# Mutating a nanobody against the translation inhibitor RaiA

Target, bacterial ribosome-associated translation inhibitor RaiA: MMTHAITGKNIDLGPTFHQYIETELIKLKEKYHLKDIDAHVIFEKAPHHKFHMHIIFPINKTHILKAHSEHSEAYQSAHDAFTQMGRNIQRYKRRLHDHHKHHDNHKFPRKDQTLSA

Starting nanobody: EVQLLESGGGLVQPGGSLRLSCAASGRSASDASLGWFRQAPGKGREFVATISLTGSWTYYGDSVKGRFTISRDNSKNTAYLQMNSLRAEDTAVYYCAAKIVTPPGPGPPLPKYYWGQGTQVTVSS

The two are predicted to dock like this:
């Protein structure tokens, strides 16, 4: 299940840009095998021909991942924000995976502590 | 690849209503936004309406805003166009369109369109 809100600030988002954002969110869901997402994407036109994108991505009930970008070109700003979000998701999933692998086999770091040793 | 099948066209009196359907199938059908374009005799293709992949966002051409409503049923990959308060100038062949945008990059995405065969809508007094 994917729910999302896409908000333009000081800019009207067209159907192609909206579809771009939806496609990027679906790609993240599929690449990282996320079961449910509830994302909020804010795209803002700021002074001096700057575009900001903020992505608020609750990865689960207790963790929210955030990404932000700024660029003078709208699609580059969007690309940068989604690239950062992908890295944030990957980093989170690696930390979660490592904790699961070490929890049952390594209650303490192995360096100075061996089981029954 | 997306394949589109339109239905629901026909003859109707001015002020009447019709509902068009567009069933999408194929490998990429769930990755496509769905929409409608129309072409009257001797005119270019005119944008009518589009609905996003999830159904959360809709967009209408100025000539149909307030009279037409687009919706979709994602369990069937089917889009619907409810056409109310029809006028003679709505007479056209209505084409379902599926749009897939290219993978993201720094530039604007390059959309790829898939088209149905068209269904005739005739509004005659």
């Amino acid at each position: 299940m994917m729910t999302h809100a896409i908000t333009g600030k000081n800019i009207d988002l067209g159907p192609t840009f909206h579809q771009y954002i939806e496609t990027e969110l679906i790609k993240l869901k599929e690449k990282y095998h996320l079961k449910d997402i509830d994302a909020h994407v804010i795209f803002e036109k700021a002074p001096h021909h700057k575009f900001h994108m903020h992505i608020i991505f609750p990865i689960n009930k207790t963790h929210i991942l955030k990404a932000h970008s700024e660029h003078s070109e709208a699609y580059q700003s969007a690309h940068d924000a989604f690239t950062q979000m992908g890295r944030n998701i990957q980093r989170y999933k690696r930390r979660l995976h490592d904790h699961h692998k070490h929890h049952d086999n390594h209650k303490f770091p192995r360096k100075d502590q061996t089981l029954s040793a | 690849e997306v394949q589109l099948l339109e239905s629901g066209g026909g003859l109707v009196q001015p002020g009447g209503s019709l509902r068009l359907s567009c069933a999408a199938s194929g490998r990429s059908a769930s990755d496509a936004s769905l929409g409608w374009f129309r072409q009257a005799p001797g005119k270019g293709r005119e944008f009518v309406a589009t609905i996003s992949l999830t159904g959360s966002w809709t967009y209408y051409g100025d000539s149909v805003k307030g009279r037409f409503t687009i919706s979709r049923d994602n369990s069937k990959n089917t889009a619907y166009l409810q056409m109310n308060s029809l006028r003679a100038e709505d007479t056209a062949v209505y084409y379902c369109a599926a749009k897939i945008v290219t993978p993201p990059g720094p530039g604007p995405p390059l959309p790829k369109y898939y088209w149905g065969q068209g269904t005739q809508v005739t509004v005659s007094s």

The site was mainly helical, comprising RaiA Pro15 to Lys27 and Tyr75 to His79, with strand residues including His4 alongside. The nanobody's CDR2 gathered around RaiA Glu22, CDR1 reached Gln19, and the proline-rich CDR3 lay against Tyr20 and Tyr75. Residues are numbered sequentially along each chain, without an antibody numbering scheme.

All structures and binding effects were computed and would need experimental confirmation. Each trial mutated the best nanobody so far, the incumbent, and was compared with it.

## Trial 1: Lys99Gly

Lys99Gly, in CDR3, was predicted to be deleterious. The lysine had hydrogen-bonded to RaiA Thr16 and, through a backbone bond, to Gln19. The variant could not be placed reliably, perhaps because glycine removed a long side chain and loosened the loop's base.

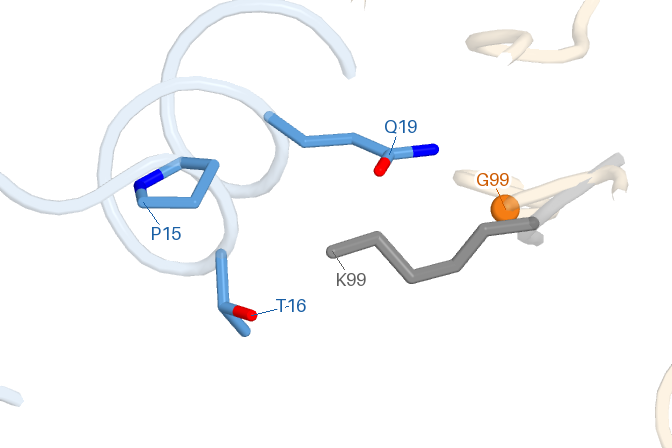
Lys99Gly laid onto the earlier pose near RaiA Pro15, Thr16 and Gln19, with the old side chain gray, the new orange and target residues blue. Throughout, dashed lines are the polar contacts of just the one model drawn; the text follows the consensus of the predictions, so the two can differ.

## Trial 2: Ser56Ala and Pro109Arg

Together, Ser56Ala and Pro109Arg scored below the incumbent. Ser56 had hydrogen-bonded to RaiA His4 and Glu22, while Pro109 rested against Tyr20 and Tyr75. No trustworthy pose emerged, and losing either the hydroxyl or the ring could have been responsible.

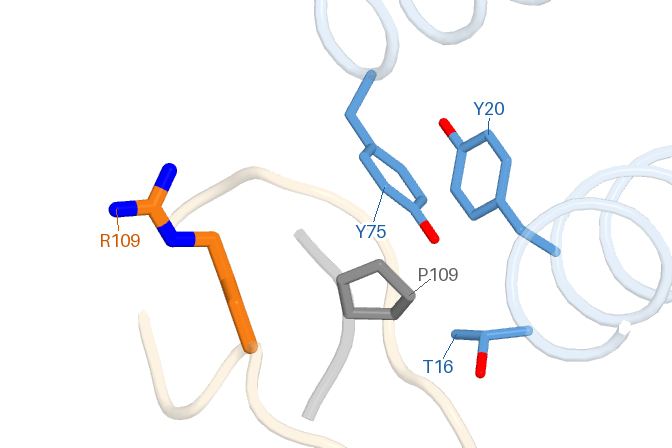
Pro109Arg with RaiA Thr16, Tyr20 and Tyr75.

## Trial 3: Ser52Pro

Predicted affinity decreased with Ser52Pro. The serine had hydrogen-bonded to RaiA Glu22, and the variant's position was uncertain. Proline cannot donate such a bond and may also have distorted CDR2.

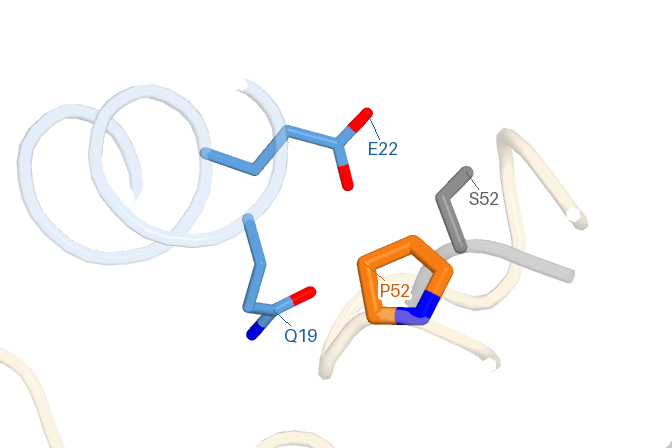
Ser52Pro with RaiA Gln19 and Glu22.

## Trial 4: Leu53Ile and Leu110Ile

Leu53Ile with Leu110Ile was predicted to be beneficial, and the pair entered the incumbent. Ile53 kept leucine's backbone hydrogen bond to RaiA Glu22 and its packing against Glu22 and Ile26, while also reaching Gln19. Nanobody Thr54 gained a backbone hydrogen bond to Glu22, and Tyr59 bonded to RaiA His18. Position 110 made no lasting contact either way, suggesting a better fit at 53, although neither mutation was tested alone.

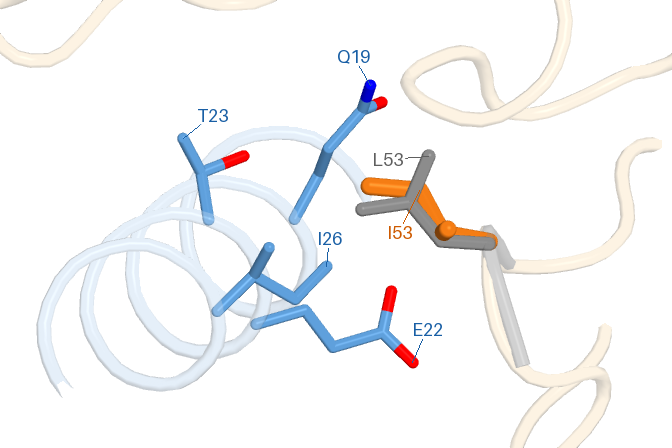
Leu53Ile with RaiA Gln19, Glu22, Thr23 and Ile26.

## Trial 5: Ala29Ser and Pro111Ile

The variant carrying Ala29Ser and Pro111Ile was predicted to bind more tightly and became the incumbent. Pro111 had only grazed RaiA Thr16, whereas isoleucine settled against it, plausibly exploiting threonine's methyl group. Position 29 stayed clear of the target, and nanobody Pro108 lost its contact with Tyr75. The new packing may explain the gain, but was not isolated.

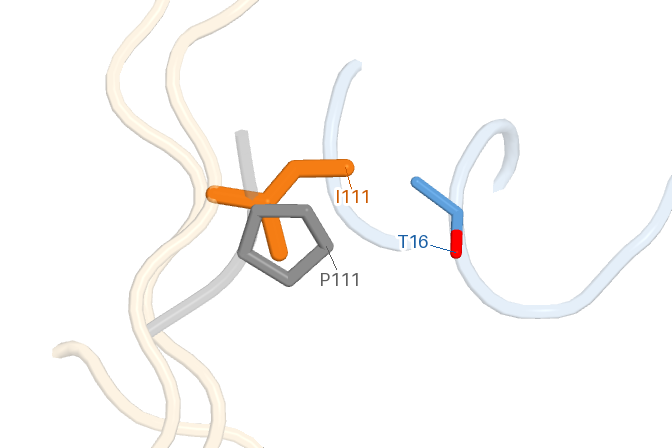
Pro111Ile with RaiA Thr16.

## Trial 6: Ser33Val and Gly105Leu

Ser33Val with Gly105Leu scored far below the incumbent. Ser33 had hydrogen-bonded to RaiA Gln19, and Gly105 had brushed His79. The variant had no dependable pose. Valine lacks the hydroxyl, and leucine may have hindered the CDR3 turn, but their effects were inseparable.

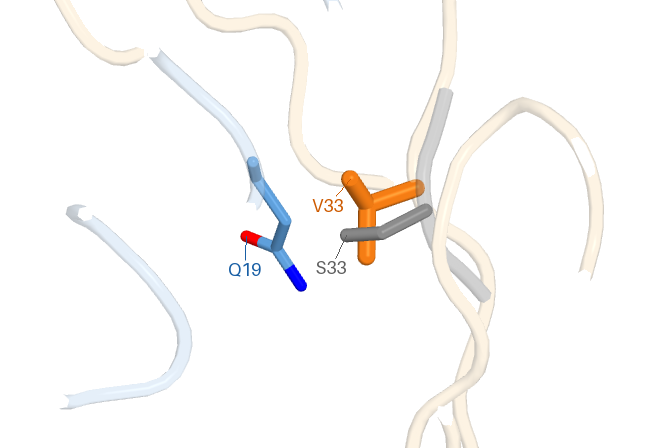
Ser33Val with RaiA Gln19.

## Trial 7: Trp57Val and Tyr59Trp

Trp57Val with Tyr59Trp was predicted to be neutral, so the incumbent stayed. Val57 retained contact with RaiA His18 but not Ile6. Trp59 covered Gly14, Pro15 and His18 as tyrosine had, without the His18 hydrogen bond, and nanobody Thr50 gained contact with Pro15. This patch appeared to accept different nonpolar shapes.

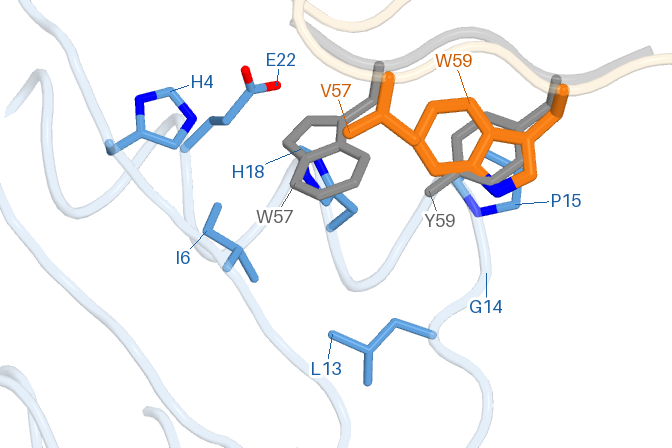
Trp57Val and Tyr59Trp with RaiA residues including Ile6, Gly14, Pro15 and His18.

## Trial 8: Ile53Val and Ser56Leu

Combining Ile53Val and Ser56Leu lowered predicted affinity. Val53 kept the Gln19 contact and backbone bond to Glu22, but no longer lay against RaiA Glu22 or Ile26. Ser56 by then only skimmed His4 and Glu22. Leu56 leaned on His4 and nanobody Trp57 reached RaiA Ala5, apparently without compensating.

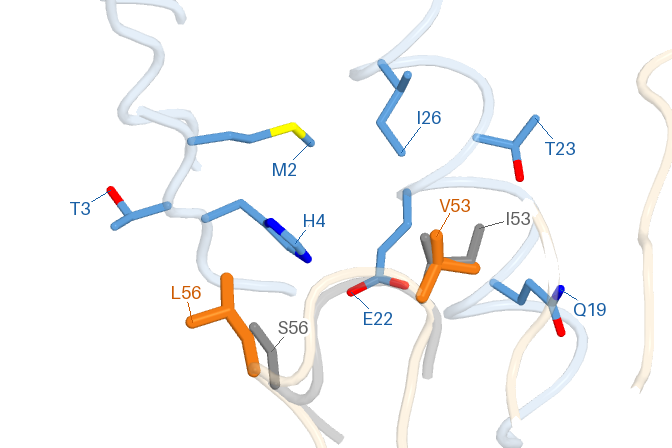
Ile53Val and Ser56Leu with RaiA residues including His4, Gln19, Glu22 and Ile26.

## Trial 9: Ile53Val

Ile53Val alone was predicted to be deleterious. Packing against RaiA Glu22 and Ile26 again disappeared, although nanobody Trp57 gained contact with His4. Valine, one carbon shorter, seemed unable to span this stretch of helix, which could also account for the preceding result.

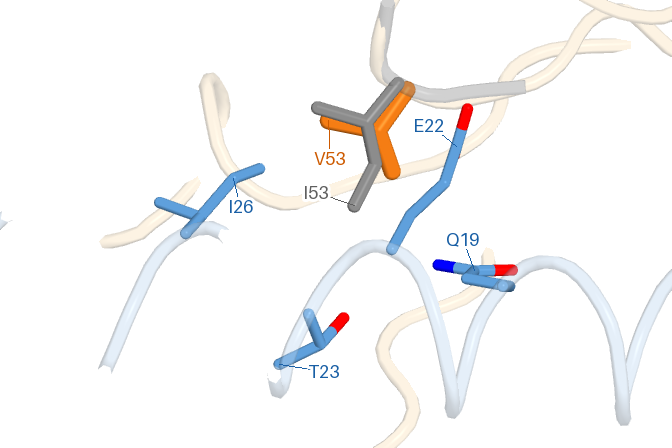
Ile53Val with RaiA Gln19, Glu22, Thr23 and Ile26.

## Trial 10: Pro104Arg

Predicted affinity increased greatly with Pro104Arg, which joined the incumbent. Pro104, originally against RaiA Tyr20, Glu24 and Lys27, by then merely grazed His79, and arginine made no persistent contact. Instead, nanobody Gly105 gained a backbone hydrogen bond to His79, and the Pro106 backbone bonded to that of RaiA Gln76. Removing proline's constraint probably let the loop settle against this helix.

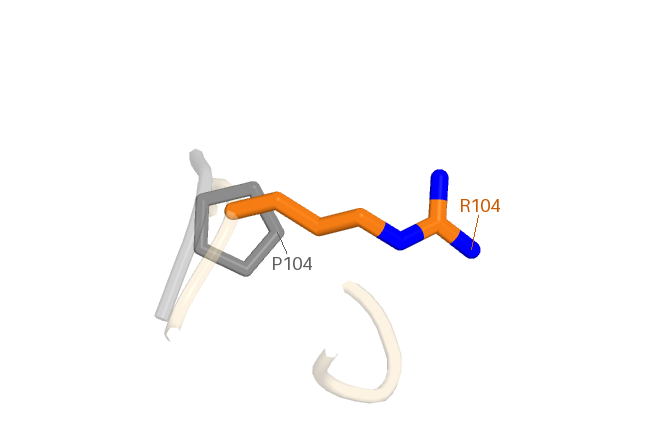
Pro104Arg, with no target residue close enough to be drawn.

## Trial 11: Ala32Asp

The Ala32Asp variant was predicted to bind more weakly. Both residues touched RaiA Gln19 only lightly, and nanobody Lys99 gained packing against Thr16. The contacts did not explain the decline.

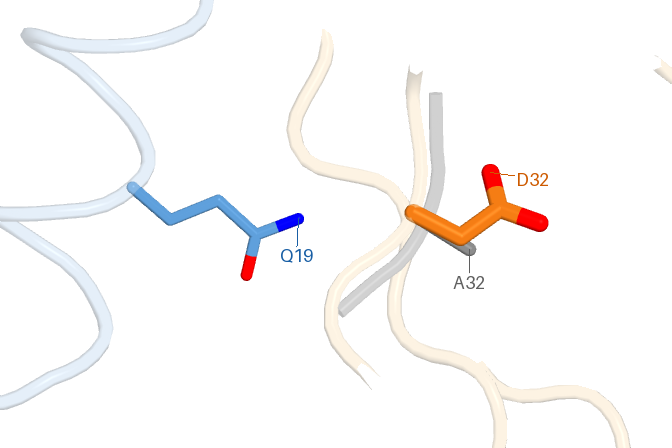
Ala32Asp with RaiA Gln19.

## Trial 12: Lys99Ser and Gly107Trp

Lys99Ser with Gly107Trp was predicted to be strongly deleterious. Ser99 hydrogen-bonded to RaiA Gln19 but lost Thr16, while Trp107, like glycine, scarcely met Tyr75. Nanobody Ser33 exchanged its Gln19 hydrogen bond for packing, Gly105 lost its bond to His79, and Asp31 approached the like-charged RaiA Glu30. Either mutation could have shifted the interface.

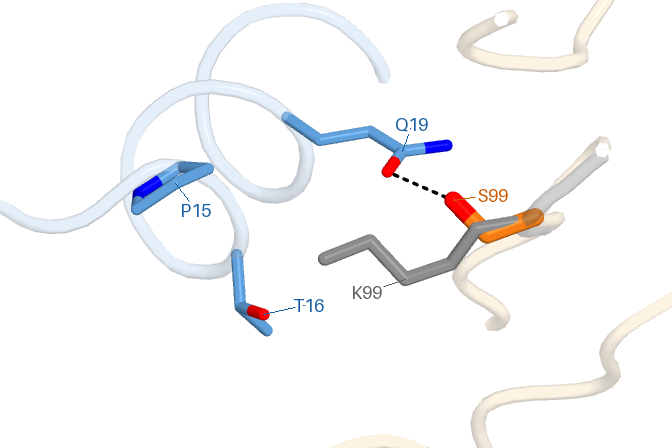
Lys99Ser with RaiA Pro15, Thr16 and Gln19.

## Trial 13: Trp57Ala and Lys99Arg

Predicted affinity was essentially unchanged by Trp57Ala with Lys99Arg, and the incumbent was retained. Ala57 kept contact with RaiA His18 but lost Pro15. Arg99 gave up the Thr16 bond, lay against Pro15, and added a hydrogen bond to Gln19 while keeping the backbone one. Nanobody Tyr59 bonded to the RaiA Gly14 backbone. A long, basic residue at 99 may matter more than the Thr16 bond itself.

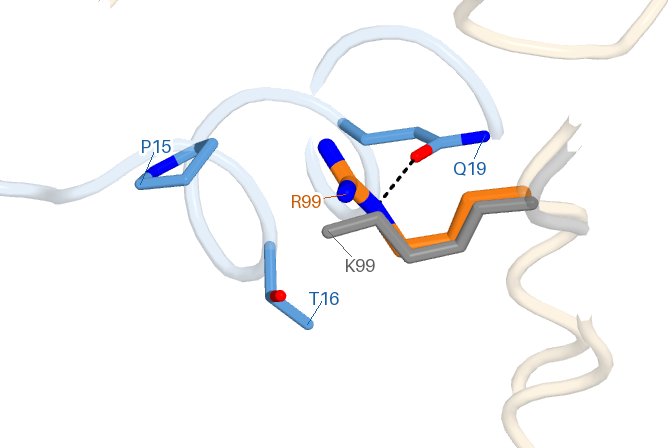
Lys99Arg with RaiA Pro15, Thr16 and Gln19.

## Trial 14: Ser52Lys and Gly107Leu

The pairing of Ser52Lys and Gly107Leu scored far below the incumbent. Ser52 had bonded to RaiA Glu22 and Gly107 had brushed Tyr75, but the variant could not be positioned with confidence. Lysine may have been too long despite its complementary charge, or leucine may have disturbed CDR3.

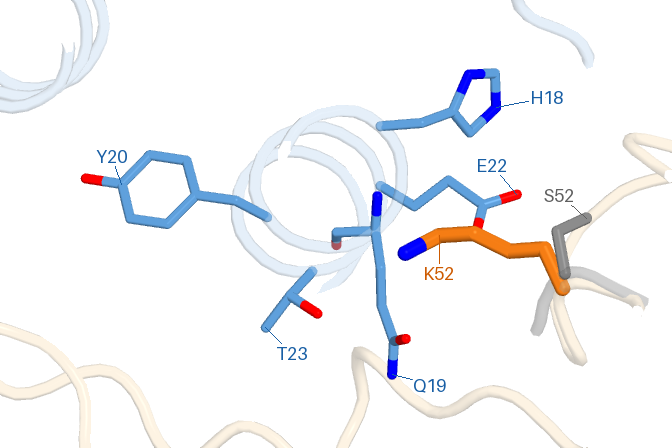
Ser52Lys laid onto the earlier pose, with RaiA His18, Gln19, Tyr20, Glu22 and Thr23.

## Trial 15: Val101Ser and Gly107Ser

With Val101Ser and Gly107Ser, predicted binding was weaker. Ser101 kept valine's contact with RaiA Gln19 but lost Tyr20, and Ser107 remained marginal at Tyr75. The CDR3 backbone bonds to His79 and Gln76 vanished, and nanobody Asp31 neared RaiA Glu30, although Lys99 gained packing against Gln19. Reduced nonpolar contact, altered loop geometry or both may have contributed.

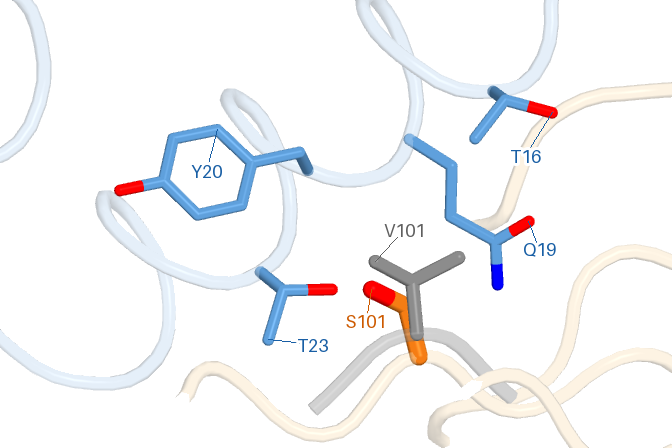
Val101Ser with RaiA Thr16, Gln19, Tyr20 and Thr23.

## The final design and what RaiA favored

The best design came from trial 10 and carried Ala29Ser, Leu53Ile, Pro104Arg, Leu110Ile and Pro111Ile. It was predicted to bind far more tightly than the start, with a confidently modelled interface.

Final nanobody: EVQLLESGGGLVQPGGSLRLSCAASGRSSSDASLGWFRQAPGKGREFVATISITGSWTYYGDSVKGRFTISRDNSKNTAYLQMNSLRAEDTAVYYCAAKIVTPRGPGPPIIKYYWGQGTQVTVSS

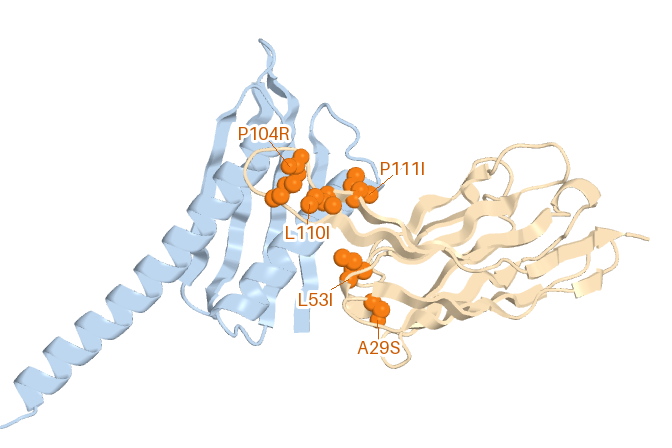
The final complex, with RaiA pale blue, the nanobody pale orange and side chains differing from the start as orange spheres.

The predictions favored small hydroxyl residues facing the helix's polar groups: nanobody Ser52 and Thr54 at RaiA Glu22, and Ser33 at Gln19. A long, basic residue suited position 99, near Thr16 and Gln19. Nonpolar packing came from Ile53 reaching RaiA Ile26, Val101 and Pro103 against Tyr20, Pro109 against Tyr20 and Tyr75, and Ile111 against Thr16. Position 57 appeared tolerant of smaller residues, at least in the pairs tested.

The predictions also favored arginine over proline at 104, probably because it let the CDR3 backbone meet RaiA Gln76 and His79. They argued against valine at 53, proline at 52, glycine at 99 and aspartate at 32. Every variant replacing nanobody Gly105 or Gly107 scored lower too, so these glycines seemed worth keeping, although each was changed only alongside another mutation.